# Designing a minibinder for MMS19

The target, from the MMS19 nucleotide excision repair protein of Cunninghamellaceae: MATTEAPEVIADNVQSLIPALLKLLEPEEKNAMNVRIATLKCLAQFPSSVSRDVLLPYAVYVTKQLGRTLDDKKRLVRKEAVDCRGKWFTITA

The starting design, an 84-residue minibinder: QQHRRRRLSRRERRRLLRLLEPLIAALAAARGESRRARKALRIARSFFKRFKRSPDSISDDDFYRMARALMRILTELLAAIIHQ

The target's site is mostly helical, with nonpolar residues such as Val9, Ile10, Leu17, Leu24 and Phe46 alongside the polar Asp12, Asn13, Ser16 and Ser49. The binder meets it with helices 1 and 3. Below, residues belong to the binder unless attributed to the target.

All structures and binding outcomes here are computed predictions, not measurements. Each mutant is made from and compared with the working design, the best so far, which is replaced only when a mutant outranks it.

## 1. Positions 62 and 68

What happens when aspartate 62 goes to glutamate and arginine 68 to lysine, both in helix 3?

Result: The mutant ranks far lower, with no reliable binding pose. Asp62 has no steady contact, whereas Arg68 rests on target Val9 and forms a salt bridge with target Asp12. Lysine keeps the charge but may lack the geometry to do both.

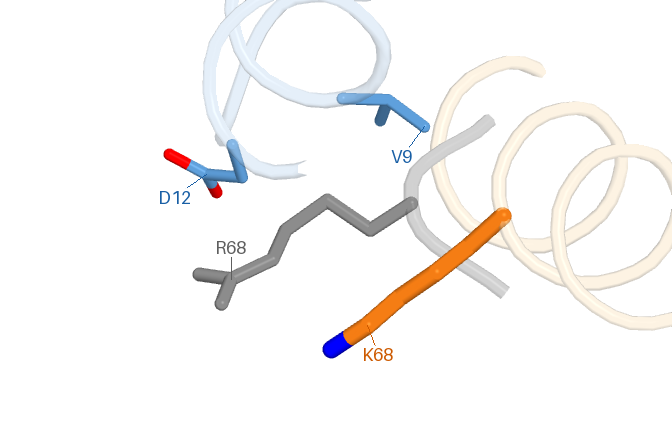
Arginine 68 to lysine near target Val9 and Asp12, with the old side chain gray, the new one orange and target residues blue. Here and below, any dashes link polar atoms that lie close in one sampled model; the discussion ignores those that don't recur across predictions.

## 2. Positions 15 and 67

What about arginine 15 to asparagine in helix 1, with alanine 67 to leucine in helix 3?

Result: The predicted effect is strongly negative, and the binder cannot be placed confidently. Arg15 makes a backbone hydrogen bond with target Ser49, and Ala67 grazes target Val9. Leucine may be too bulky there.

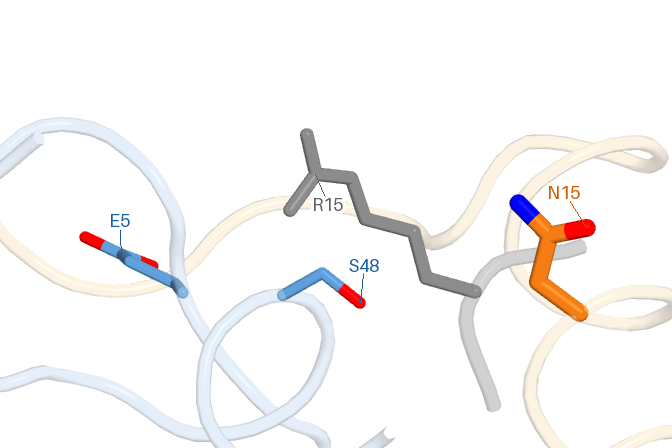
Arginine 15 to asparagine, with target Glu5 and Ser48.

## 3. Positions 30 and 71

How do two enlargements fare, alanine 30 to valine in helix 1 and methionine 71 to tryptophan in helix 3?

Result: The mutant is far inferior by the score, and its pose is uncertain. Ala30 lies against target Leu24, and Met71 against target Val9 and Asn13. A rigid indole may not fit where flexible methionine does.

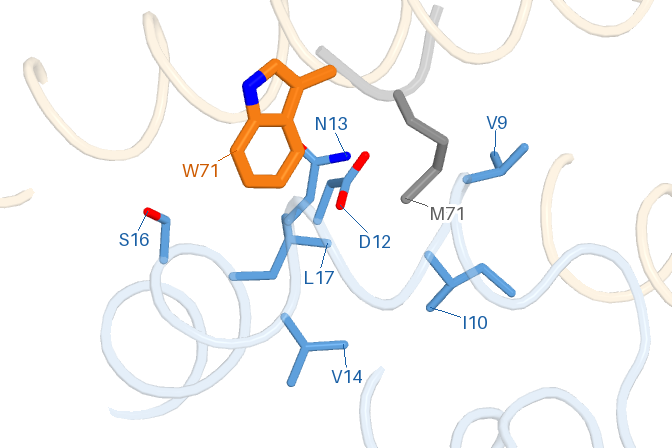
Methionine 71 to tryptophan, overlaid on the earlier pose, near target Val9, Asn13 and Leu17.

## 4. Positions 68 and 82

What follows from arginine 68 to leucine and isoleucine 82 to valine, both in helix 3?

Result: Binding is predicted to be much weaker, with no dependable pose. Leucine cannot form the salt bridge to target Asp12, and valine shortens a side chain that reaches target Ala20, Lys23 and Leu24. Either could matter.

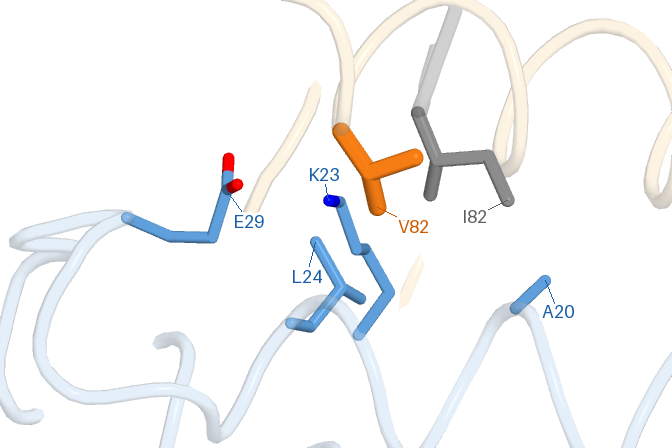
Isoleucine 82 to valine, with target Ala20, Lys23 and Leu24.

## 5. Positions 23 and 30

How does helix 1 take leucine 23 to methionine and alanine 30 to leucine?

Result: The pair is predicted to destabilize the complex greatly, leaving its arrangement unresolved. Leu23 sits against target Leu17 and Cys42, and Ala30 against target Leu24. Both positions stay nonpolar, which suggests that shape matters too.

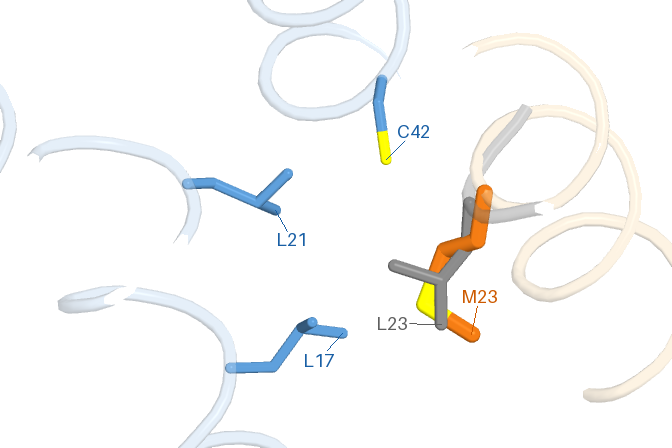
Leucine 23 to methionine, with target Leu17, Leu21 and Cys42.

## 6. Positions 15 and 30

What if arginine 15 to asparagine comes with alanine 30 to phenylalanine?

Result: The mutant ranks lower. Asn15 touches target Ser49 without the earlier hydrogen bond, while Phe30 keeps target Leu24 and adds target Asn31 and Val35. A large residue can evidently be accommodated here, but added contacts do not guarantee a gain.

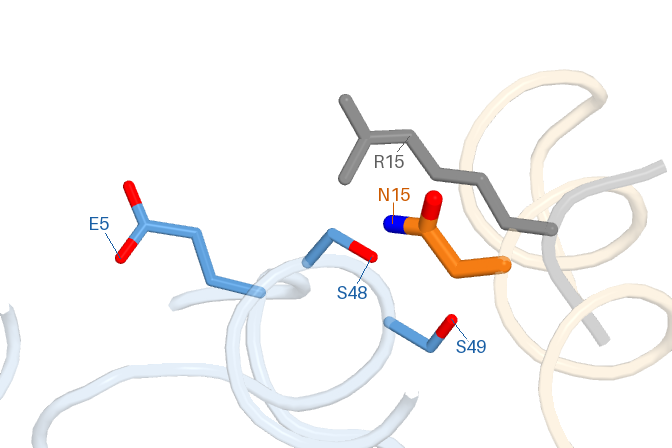
Arginine 15 to asparagine, with target Glu5, Ser48 and Ser49.

## 7. Positions 30 and 71

Where do alanine 30 to isoleucine and methionine 71 to isoleucine leave the design?

Result: It ranks far lower and lacks a trustworthy pose. Isoleucine branches close to the backbone, so it may crowd target Leu24 at position 30, or miss methionine's reach toward target Val9 and Asn13.

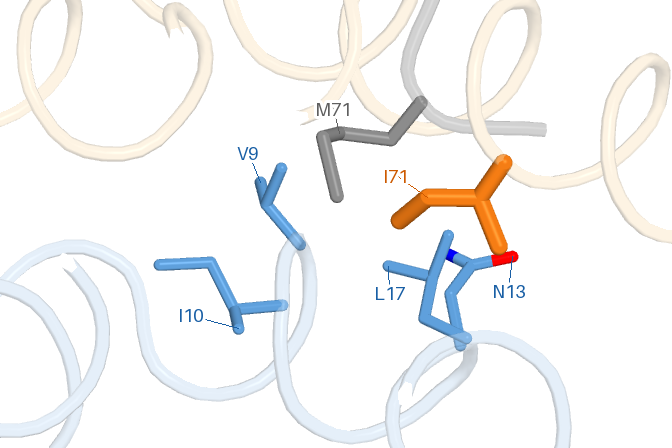
Methionine 71 to isoleucine, overlaid on the earlier pose, near target Val9, Ile10, Asn13 and Leu17.

## 8. Positions 16 and 23

What do leucine 16 to threonine and leucine 23 to glutamate do in helix 1?

Result: The mutant is predicted to bind far more weakly, and no clear pose emerges. Leu16 covers target Val9 and Ile10, and Leu23 covers target Leu17 and Cys42. Burying polar groups, especially a charge, on this surface is probably costly.

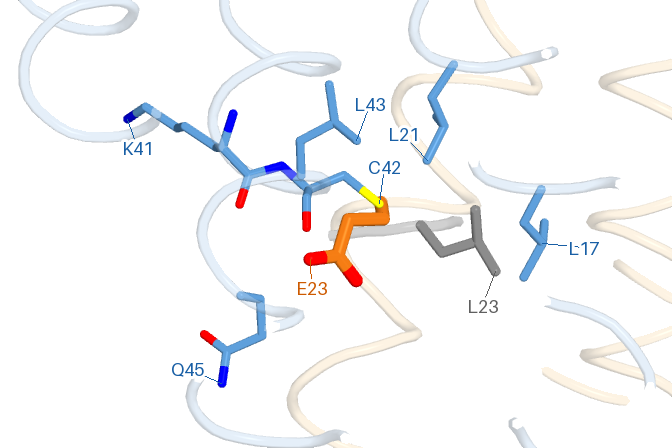
Leucine 23 to glutamate, overlaid on the earlier pose, near target Leu17, Leu21 and Cys42.

## 9. Positions 15 and 79

How does arginine 15 to asparagine fare alongside alanine 79 to glutamate in helix 3?

Result: The mutant is superior by the score and becomes the working design. Asn15 retains the backbone hydrogen bond with target Ser49 and also nestles against it. Where Ala79 has no steady contact, Glu79 reaches target Ser16 and hydrogen-bonds to it. Since Asn15 also appears in two lower-ranked mutants, Glu79 seems the likelier contributor, but neither is tested alone.

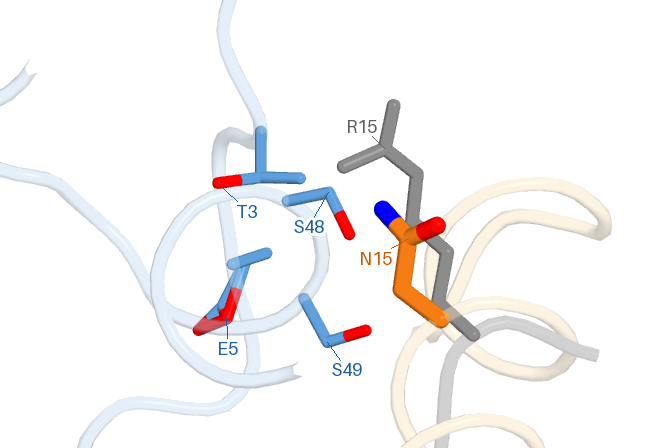
Arginine 15 to asparagine, with target Thr3, Glu5, Ser48 and Ser49.

## 10. Positions 11 and 16

What comes of arginine 11 to leucine and leucine 16 to tyrosine, both in helix 1?

Result: The predicted effect is large and negative. Position 11 loses its faint contact with target Met1, and Tyr16 keeps target Ile10 but trades target Val9 for Pro7. Farther away, Ala30 moves from target Leu24 to Val35, and Thr75 loses target Asn13 and Ser16. The bulky ring may be shifting the whole binder.

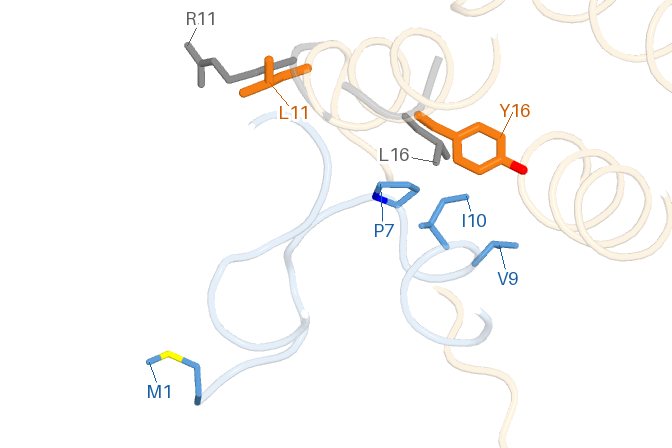
Leucine 16 to tyrosine and arginine 11 to leucine, with target Met1, Pro7, Val9 and Ile10.

## 11. Positions 4 and 75

What about arginine 4 to lysine in the opening loop, with threonine 75 to valine in helix 3?

Result: The mutant ranks far lower. Neither residue at position 4 makes steady contact. Val75 keeps target Asn13 and Leu17 but loses target Ser16, so threonine's hydroxyl may suit this partly polar patch. Leu16, Pro22 and Ala30 also part from target Val9, Gln45 and Leu24, respectively.

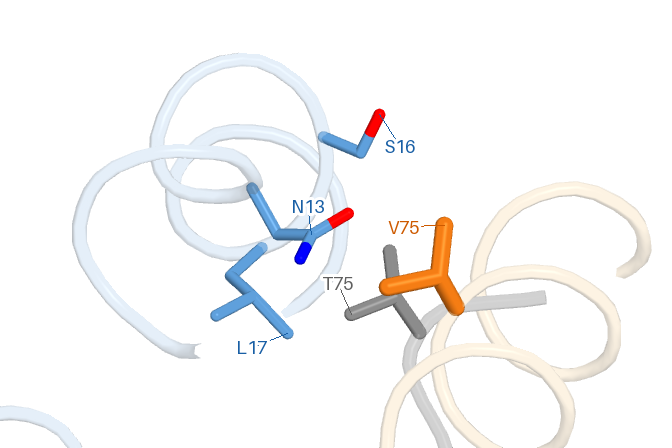
Threonine 75 to valine, with target Asn13, Ser16 and Leu17.

## 12. Positions 26 and 71

How does alanine 26 to lysine in helix 1 combine with methionine 71 to tryptophan?

Result: The mutant is far inferior by the score, with no convincing pose. Ala26 faces target Ala38, probably leaving little room for lysine. Tryptophan may again fit poorly where Met71 now meets target Val9, Ile10 and Asn13.

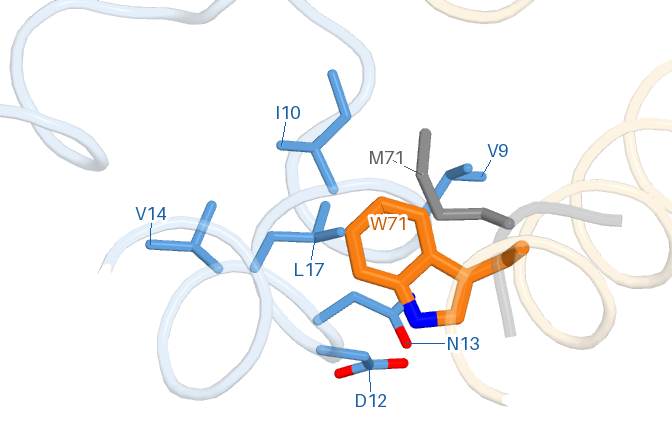
Methionine 71 to tryptophan, overlaid on the earlier pose, near target Val9, Ile10 and Asn13.

## 13. Positions 18 and 78

What happens with arginine 18 to lysine in helix 1 and leucine 78 to lysine in helix 3?

Result: Much weaker binding is predicted, and the placement is uncertain. Arg18 only brushes target Gln45 and Ser49, but Leu78 sits among target Ala20, Leu21 and Leu24. A charge in that hydrophobic patch is the likelier problem.

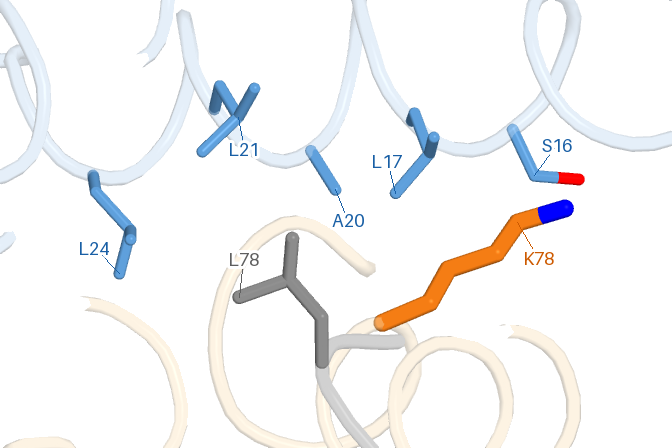
Leucine 78 to lysine, overlaid on the earlier pose, near target Ala20, Leu21 and Leu24.

## 14. Positions 19 and 22

How does helix 1 respond to leucine 19 to valine and proline 22 to glycine?

Result: The pair is predicted to stabilize the complex, and both mutations carry forward. Val19 keeps target Ile10 and Phe46, Gly22 only skims target Cys42, and both positions give up target Gln45. Leu23 gains target Leu21. Also lost are the Arg6 salt bridge to target Glu8, the Asn15 hydrogen bond to target Ser49 and the Leu16 contact with target Val9.

The contacts do not explain the gain. Removing a proline, which interrupts helical hydrogen bonding, may let the helix settle better.

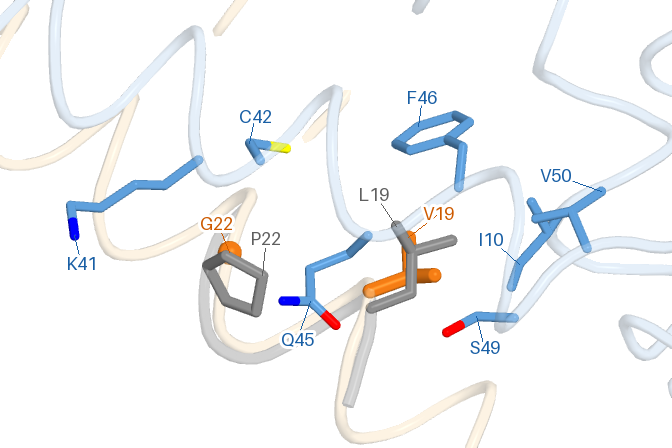
Leucine 19 to valine and proline 22 to glycine, with target Ile10, Cys42, Gln45 and Phe46.

## 15. Positions 16 and 67

What follows from leucine 16 to valine and alanine 67 to serine?

Result: The mutant is predicted to bind more tightly and becomes the working design. Where Leu16 reaches only target Ile10, Val16 meets target Pro7, Val9 and Ile10. Ser67 firms up alanine's marginal contact with target Val9. Met71 gains target Leu17, while Leu78 loses target Leu21. Compact side chains may allow a closer fit here, though neither mutation is isolated.

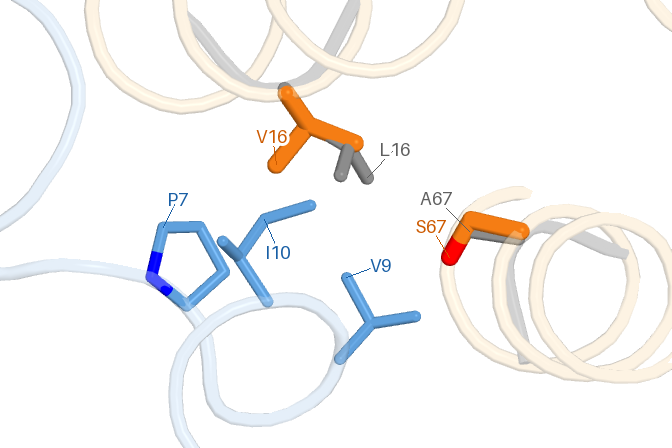
Leucine 16 to valine and alanine 67 to serine, with target Pro7, Val9 and Ile10.

## 16. Positions 29 and 68

What do alanine 29 to lysine in helix 1 and arginine 68 to asparagine bring?

Result: The mutant ranks far lower. Lys29 keeps target Val35 and adds target Asn34 and Ala38, but Asn68 scarcely reaches target Val9 and loses the salt bridge to target Asp12. All three Arg68 replacements rank far lower, suggesting that arginine matters, although each has a partner mutation.

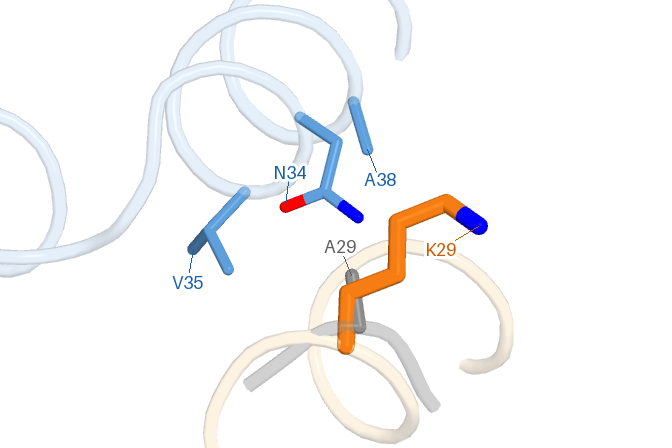
Alanine 29 to lysine, with target Asn34, Val35 and Ala38.

## What this target wants

Mutant 15 is the overall best and ranks far above the start. It carries Asn15, Val16, Val19, Gly22, Ser67 and Glu79, and its interface is predicted with confidence.

The final design: QQHRRRRLSRRERRNVLRVLEGLIAALAAARGESRRARKALRIARSFFKRFKRSPDSISDDDFYRMSRALMRILTELLEAIIHQ

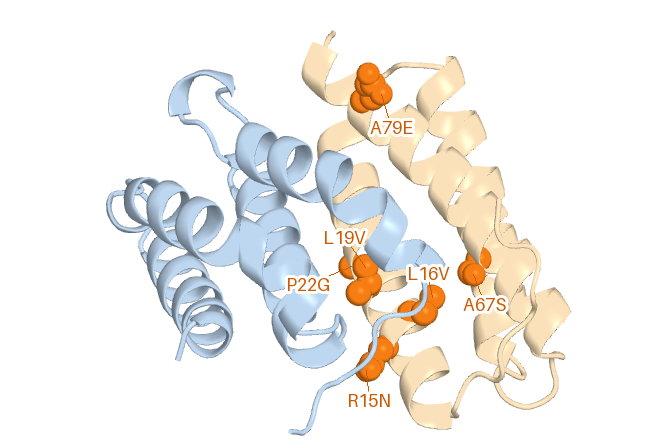
The final complex, with the target pale blue, the binder pale orange and side chains that differ from the start as orange spheres.

Because the mutations come in pairs, preferences at single positions are inferences. On helix 1, the predictions favor compact nonpolar residues: Val16 and Val19 around target Ile10, Leu23 against target Leu17, Leu21 and Cys42, and alanines at 26, 29 and 30. Glycine is favored over proline at 22, at least alongside Val19.

On helix 3, they favor a small residue at 67, Arg68 paired with target Asp12, flexible Met71 across target Val9, Ile10, Asn13 and Leu17, and hydrophobic Leu78 and Ile82 around target Ala20. Polar Thr75 and Glu79 appear useful near target Ser16, although neither is among the final model's main contacts.

The predictions disfavor mutants that put charges at 23, 26 or 78, add bulk at 16, 30 or 67, or replace Arg68 or Met71.